Mutation trials on a minibinder against a DinB family protein

The target was a DinB family protein from Gemmatimonadaceae bacterium.

Target sequence: MQITQNELHKELRAEAIASREKITHLTRALDSAKLNEHPEPNGWSIGQVLEHLLVADESYKAPLAELLGKARHDAAAISRNWKPSLLGRLIAGGVSGSKPLRAPKVFDPGPTPRSGVVESFLSHETGFVRAMDNAVSHDWRALKIGSPALPKWAPKMNLGDGFRIHVLHLTRHSRQIERVAGKL

Starting binder sequence: MSEWFKEHREDIRELAEILYKAGRTPEEVMEVIRIIVMFQYDGEIMTEEIMKELAESMREARKILDEVIAAN

Co-folded model of the target and the binder:
Amino acid sequence: MQITQNELHKELRAEAIASREKITHLTRALDSAKLNEHPEPNGWSIGQVLEHLLVADESYKAPLAELLGKARHDAAAISRNWKPSLLGRLIAGGVSGSKPLRAPKVFDPGPTPRSGVVESFLSHETGFVRAMDNAVSHDWRALKIGSPALPKWAPKMNLGDGFRIHVLHLTRHSRQIERVAGKL
Amino acid sequence: MSEWFKEHREDIRELAEILYKAGRTPEEVMEVIRIIVMFQYDGEIMTEEIMKELAESMREARKILDEVIAAN
């Protein structure tokens, strides 16, 4: 992968906005009954998919804030090459959904979606884009952040990996939401 | 094993080597690998086909770890 930090930022920003807007379009007219419907046997409702995205985003909040609060700015970073870390390649490759979805089943008895889950999702994704924009003066390749899914002693990935995984995860679930909405 | 596993086999080996050389037990290494493999199935309905694919991937991951241990 040959990309500058600036090019990566622009690509991720455009994809995040497009996926957020797609999800907004699919969900804004759904009442609570539709949001909680399970049209795929053993599958997640749209509300559960949104809650899953919220929980994933919330798990990064404190680590990201701590990292950026300590990091110095580097105005030249935007023009330097970025590349994924080892862990970033592995996680992003898995999340990007190279495989089609298969047969329905309940995989995880996830929590009941929070009240106002659509509004919370839109607020979080607006905040994500703002956070990414505010981070352009930091070196996305040099700064390291741990994956909240892994033990604290596991190798870290870079800041750009964290942003990239968020956007790929969002896009994956936008396709899932589209599929489930089509079966309502 | 999944196509993702085949594509990332050498990255999985590199990860296993890094973890093992850092003093992690084989069980800790396998747990990290399993978490990473499970990202493929995030939000997916766990079919019998997916369960078989996961099991095959984890057997291959253990074989890779055994090779790393033998080499170190």

All structures and effects on binding described here were predicted by computation, and none was measured in a laboratory.

Trial 1. D11G+R24S+Q40K+D42F changed four binder residues. Asp11 had paired with target Arg89, Arg24 had touched target Trp153, Gln40 had hydrogen-bonded through its backbone to target Arg172, and Asp42 had hydrogen-bonded to target His52, His169 and His173. The predicted effect on binding was severely detrimental. The variant could not be placed reliably on the target, so no contact or single mutation could be blamed.

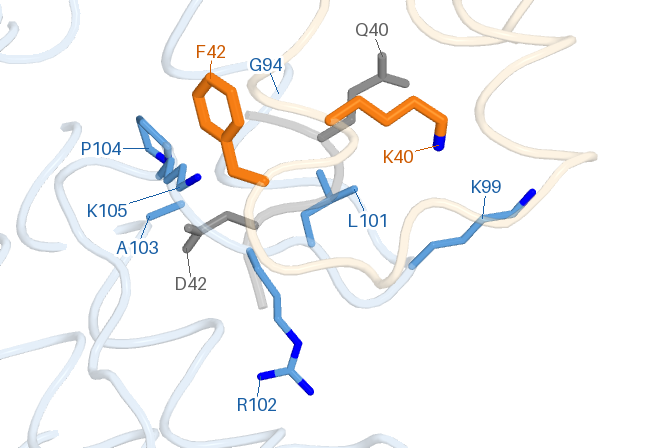
D42F and Q40K near target Lys99, Leu101 and Arg102, with old side chains gray, new ones orange and target residues blue. These views use one predicted model apiece and draw its polar contacts as dashes; a bond that most other predictions lack is treated as absent in the text.

Trial 2. I36Y replaced an isoleucine in the binder's second helix that rested on target Leu90. Swapping in tyrosine was predicted to leave a far weaker binder. The ring reached target Leu87, Leu90, Ile91 and Leu150, but binder Leu15, Leu19 and Phe39 each lost a contact. Its bulk probably disturbed the surrounding fit.

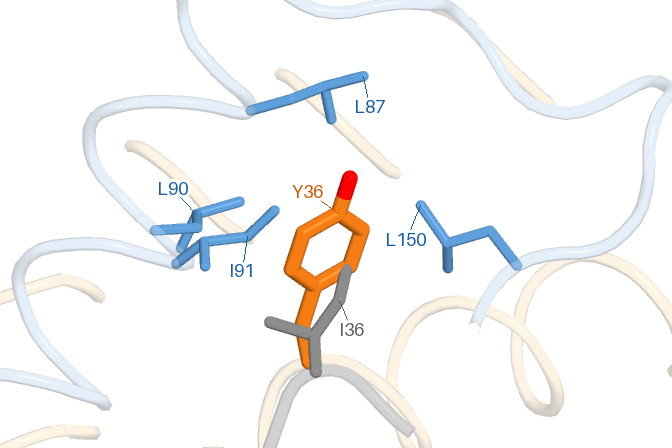
I36Y among target Leu87, Leu90, Ile91 and Leu150.

Trial 3. D11V+F39E altered binder Asp11, the salt-bridge partner of target Arg89, and binder Phe39, which lay against target Ile91, Val95 and Ala149. For this variant, computed affinity declined sharply. Val11 lost the salt bridge, and Glu39 gave up Ile91 and Ala149. Placing a charge against a nonpolar patch was a likely cost, though the mutations were not separated.

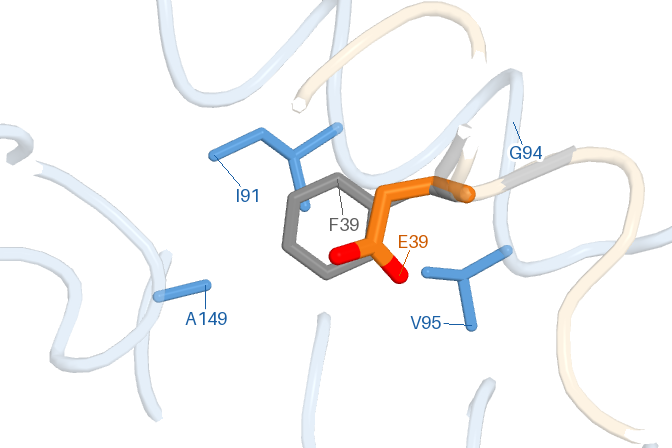
F39E beside target Ile91, Gly94, Val95 and Ala149.

Trial 4. I36E returned to the binder isoleucine facing target Leu90. The model suggested that it hindered recognition of the target. Glu36 still touched Leu90, so the penalty probably came from drawing a carboxylate away from water and onto a leucine.

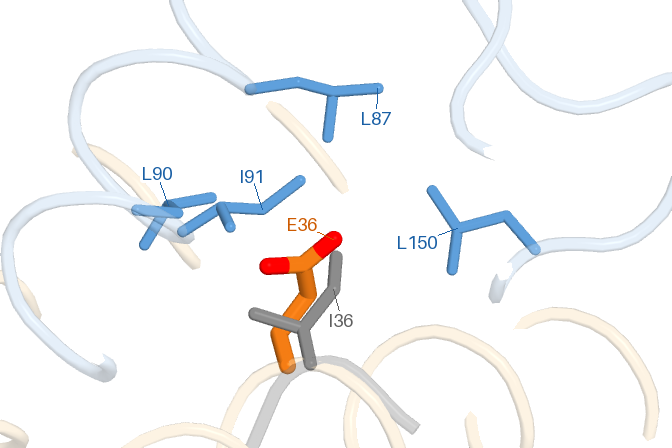
I36E with target Leu87, Leu90, Ile91 and Leu150.

Trial 5. I12L+D42A changed binder Ile12, which grazed target Leu90, and loop residue Asp42, bonded to the target's histidines. With this pair, predicted binding stayed about where it was, and the starting sequence remained the working design. Leu12 settled onto Leu90, while Ala42 lost the histidine bonds, touched target Ala103 and kept a backbone bond to target Arg172. Either the histidine bonds were worth little or the new packing offset their loss.

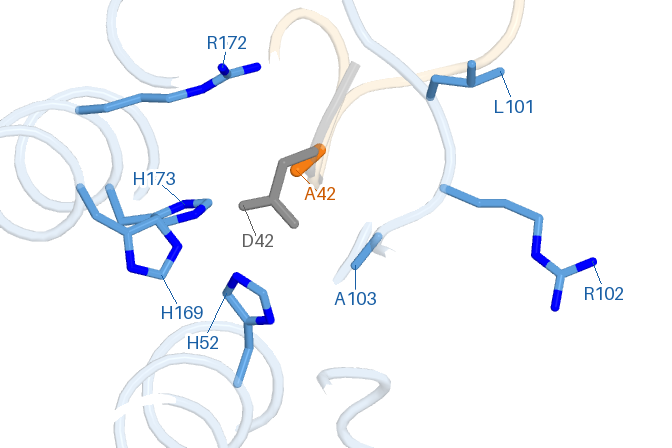
D42A near target His52, Ala103, His169, Arg172 and His173.

Trial 6. I35S+D42H+M46E+I50E replaced binder Ile35, which sat on target Ala149 and Leu150, along with the histidine-bound Asp42 and the marginally engaged Met46 and Ile50. The modelled effect on binding was roughly neutral, and the set was not kept. The binder shifted: Ser35 made only faint contact, His42 lay along target Leu101, Arg102 and Ala103, and Glu46 formed a salt bridge with that arginine. Gains in the loop may have balanced losses elsewhere.

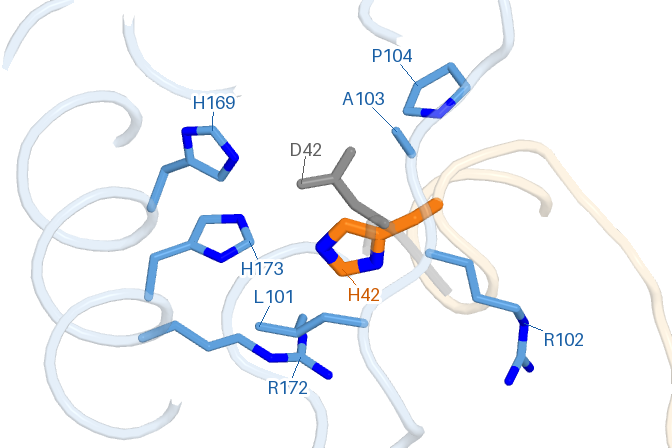
D42H with target Leu101, Arg102, Ala103, His169 and His173.

Trial 7. H8Y changed a histidine in the binder's first helix that touched only target Leu90. The swap was expected to give a stronger binder, and it entered the working design. Tyr8 spanned target Arg89, Leu90 and Gly93. The larger ring probably covered more of this target helix, where glycine's lack of a side chain left room for a close approach.

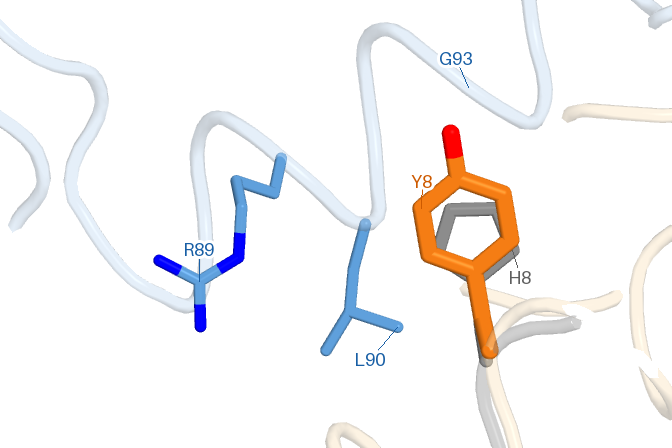
H8Y against target Arg89, Leu90 and Gly93.

Trial 8. I35L+M38F+F39L+D42E changed binder residues that had contacted, respectively, target Ala149 and Leu150, Val106, the patch around Val95, and the histidines. Predicted affinity held about steady, and the working design was unchanged. Leu35 touched target Leu150 and Pro151, Phe38 found no lasting partner, Leu39 lost target Ala149, and Glu42 kept bonds to target His52 and His169. These substitutions largely preserved side-chain character, which may explain the tolerance.

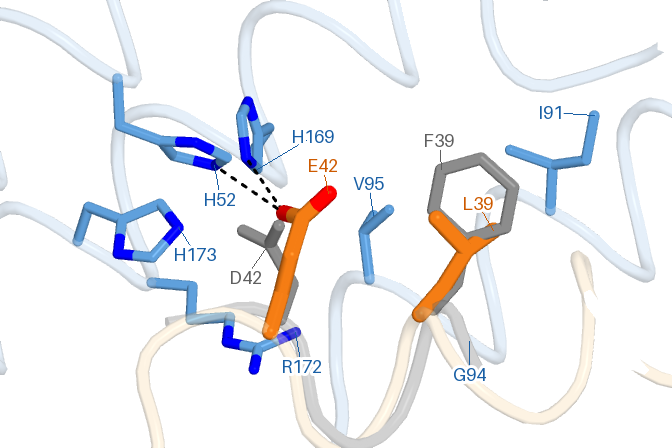
F39L and D42E near target Ile91, Val95, His52 and His169.

Trial 9. D11N+L15I+E28K+F39L altered binder Asp11, paired with target Arg89, and binder Leu15, Glu28 and Phe39, which touched target Leu90, Trp153 and the Val95 patch, respectively. The model indicated poorer recognition of the target. Asn11 lost the salt bridge, Ile15 added target Leu86, Lys28 stayed on Trp153, and Leu39 lost target Ala149. The missing charge pair was a plausible cause, but it was not isolated.

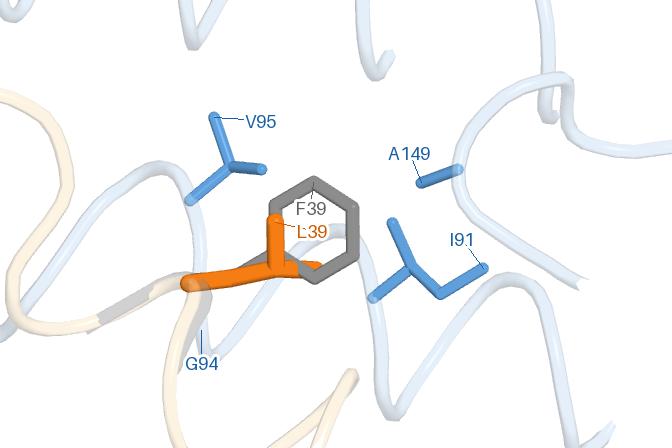
F39L beside target Ile91, Gly94, Val95 and Ala149.

Trial 10. W4Y+L19I changed both ends of the binder's first-helix contact surface, where Trp4 had covered target Leu90, Gly93 and Gly94, and Leu19 had touched target Pro155. Here, predicted binding got better, and both mutations joined the working design. Tyr4 stayed over the glycines and hydrogen-bonded to the Leu90 backbone, while Ile19 reached target Trp153 as well as Pro155. The polar bond, the added packing or both could have been responsible.

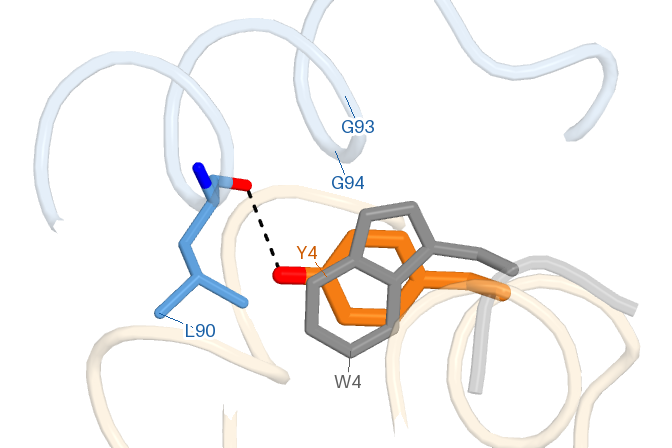
W4Y against target Leu90, Gly93 and Gly94.

Trial 11. E7K+V29I+I45V+M51K included just one binder residue in steady contact, Ile45, which touched the target's loop at Asn42 and Gly43. The computed effect on binding was favorable, and all four mutations were carried forward. Val45 touched only target Asn42, and the other three still made no consistent contact. The contacts did not explain the gain.

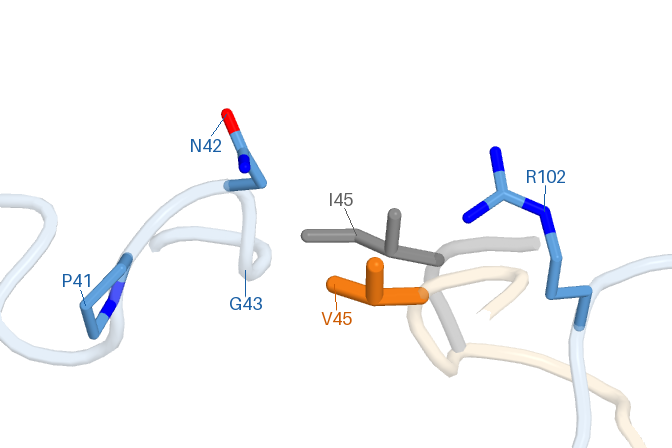
I45V near target Pro41, Asn42, Gly43 and Arg102.

Trial 12. Y8L+E44D replaced binder Tyr8, lying on target Leu90 and Gly93, and binder Glu44, lying on target Leu101. The exchange was predicted to leave a weaker binder. Leu8 lost Gly93. Asp44 gained a backbone bond with Leu101 and a salt bridge with target Arg179, but sat close to target Glu40. Loss of the ring or repulsion between the acids may have outweighed the new bonds.

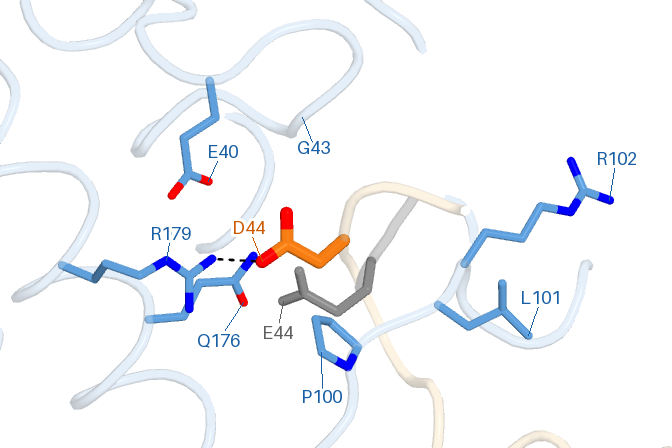
E44D among target Glu40, Pro100, Leu101 and Arg179.

Trial 13. R24T shortened a binder loop residue that leaned on target Trp153. For this variant, modelled affinity declined. Thr24 still touched Trp153, so the contacts gave no clear reason. Arginine's long chain and flat, charged tip may have suited the indole ring better.

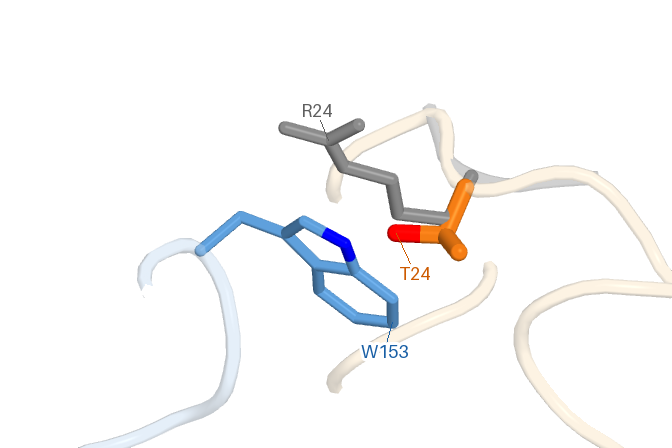
R24T beside target Trp153.

Trial 14. Y8S+F39L removed two binder rings, Tyr8 from target Leu90 and Gly93, and Phe39 from target Ile91, Gly94, Val95 and Ala149. The model suggested that the pair impaired recognition. Ser8 scarcely reached Leu90, and Leu39 again lost Ala149. Since Leu39 had appeared in a neutral combination in trial 8, losing Tyr8 seemed the likelier cause, though both may have contributed.

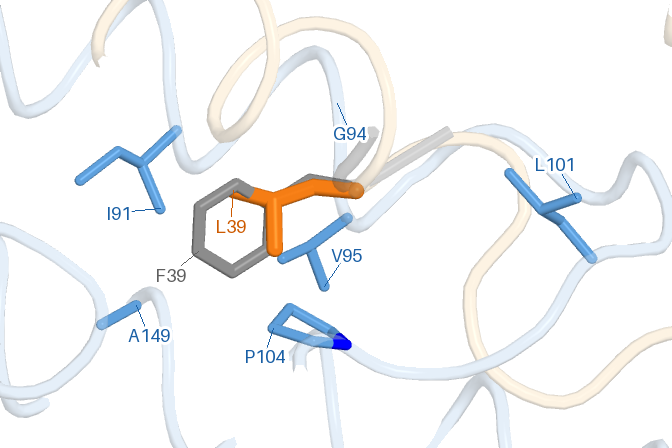
F39L with target Ile91, Gly94, Val95 and Ala149.

Trial 15. E44Q removed the charge from the binder loop residue touching target Leu101. In this case, predicted binding stayed about where it was, and the mutation was not adopted. Gln44 only brushed target Pro100, while binder Val45 picked up target Asp108. The charge at position 44 apparently mattered little.

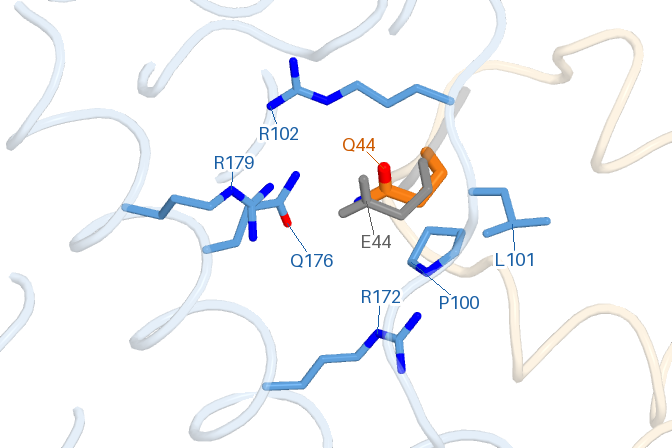
E44Q near target Pro100, Leu101, Arg172 and Arg179.

The best design overall came from trial 11 and carried W4Y+E7K+H8Y+L19I+V29I+I45V+M51K. It was predicted to bind far better than the start, with a confidently modelled interface.

Final binder sequence: MSEYFKKYREDIRELAEIIYKAGRTPEEIMEVIRIIVMFQYDGEVMTEEIKKELAESMREARKILDEVIAAN

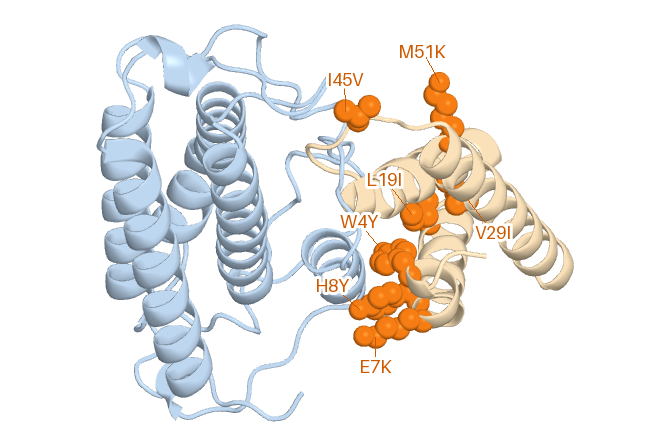
The final complex, with the target pale blue, the binder pale orange and side chains that differ from the start as orange spheres.

Against this target, the predictions favored a binder that covered the nonpolar helical surface from target Leu86 to Val95 and the loop from target Ala149 to Pro155. On the helix, that meant tyrosine at binder position 8, the only gain traced to a single mutation, and a compact aliphatic residue at 36, where tyrosine and glutamate both fared worse. Binder Tyr4, Leu15 and Phe39 completed this surface, with Asp11 pairing with target Arg89. Every variant lacking Asp11 fared worse, though each carried other mutations. Around target Trp153, the predictions preferred arginine to threonine at binder position 24, and favored Ile19 when introduced together with Tyr4.

The binder's loop at positions 42 and 44 looked more forgiving. Asp42 bonded to the target's histidines, yet combinations containing alanine, histidine or glutamate there did about as well. The predictions argued mainly against putting acids on the nonpolar patch at binder positions 36 and probably 39, crowding position 36, or shrinking position 8, even when new contacts appeared in exchange.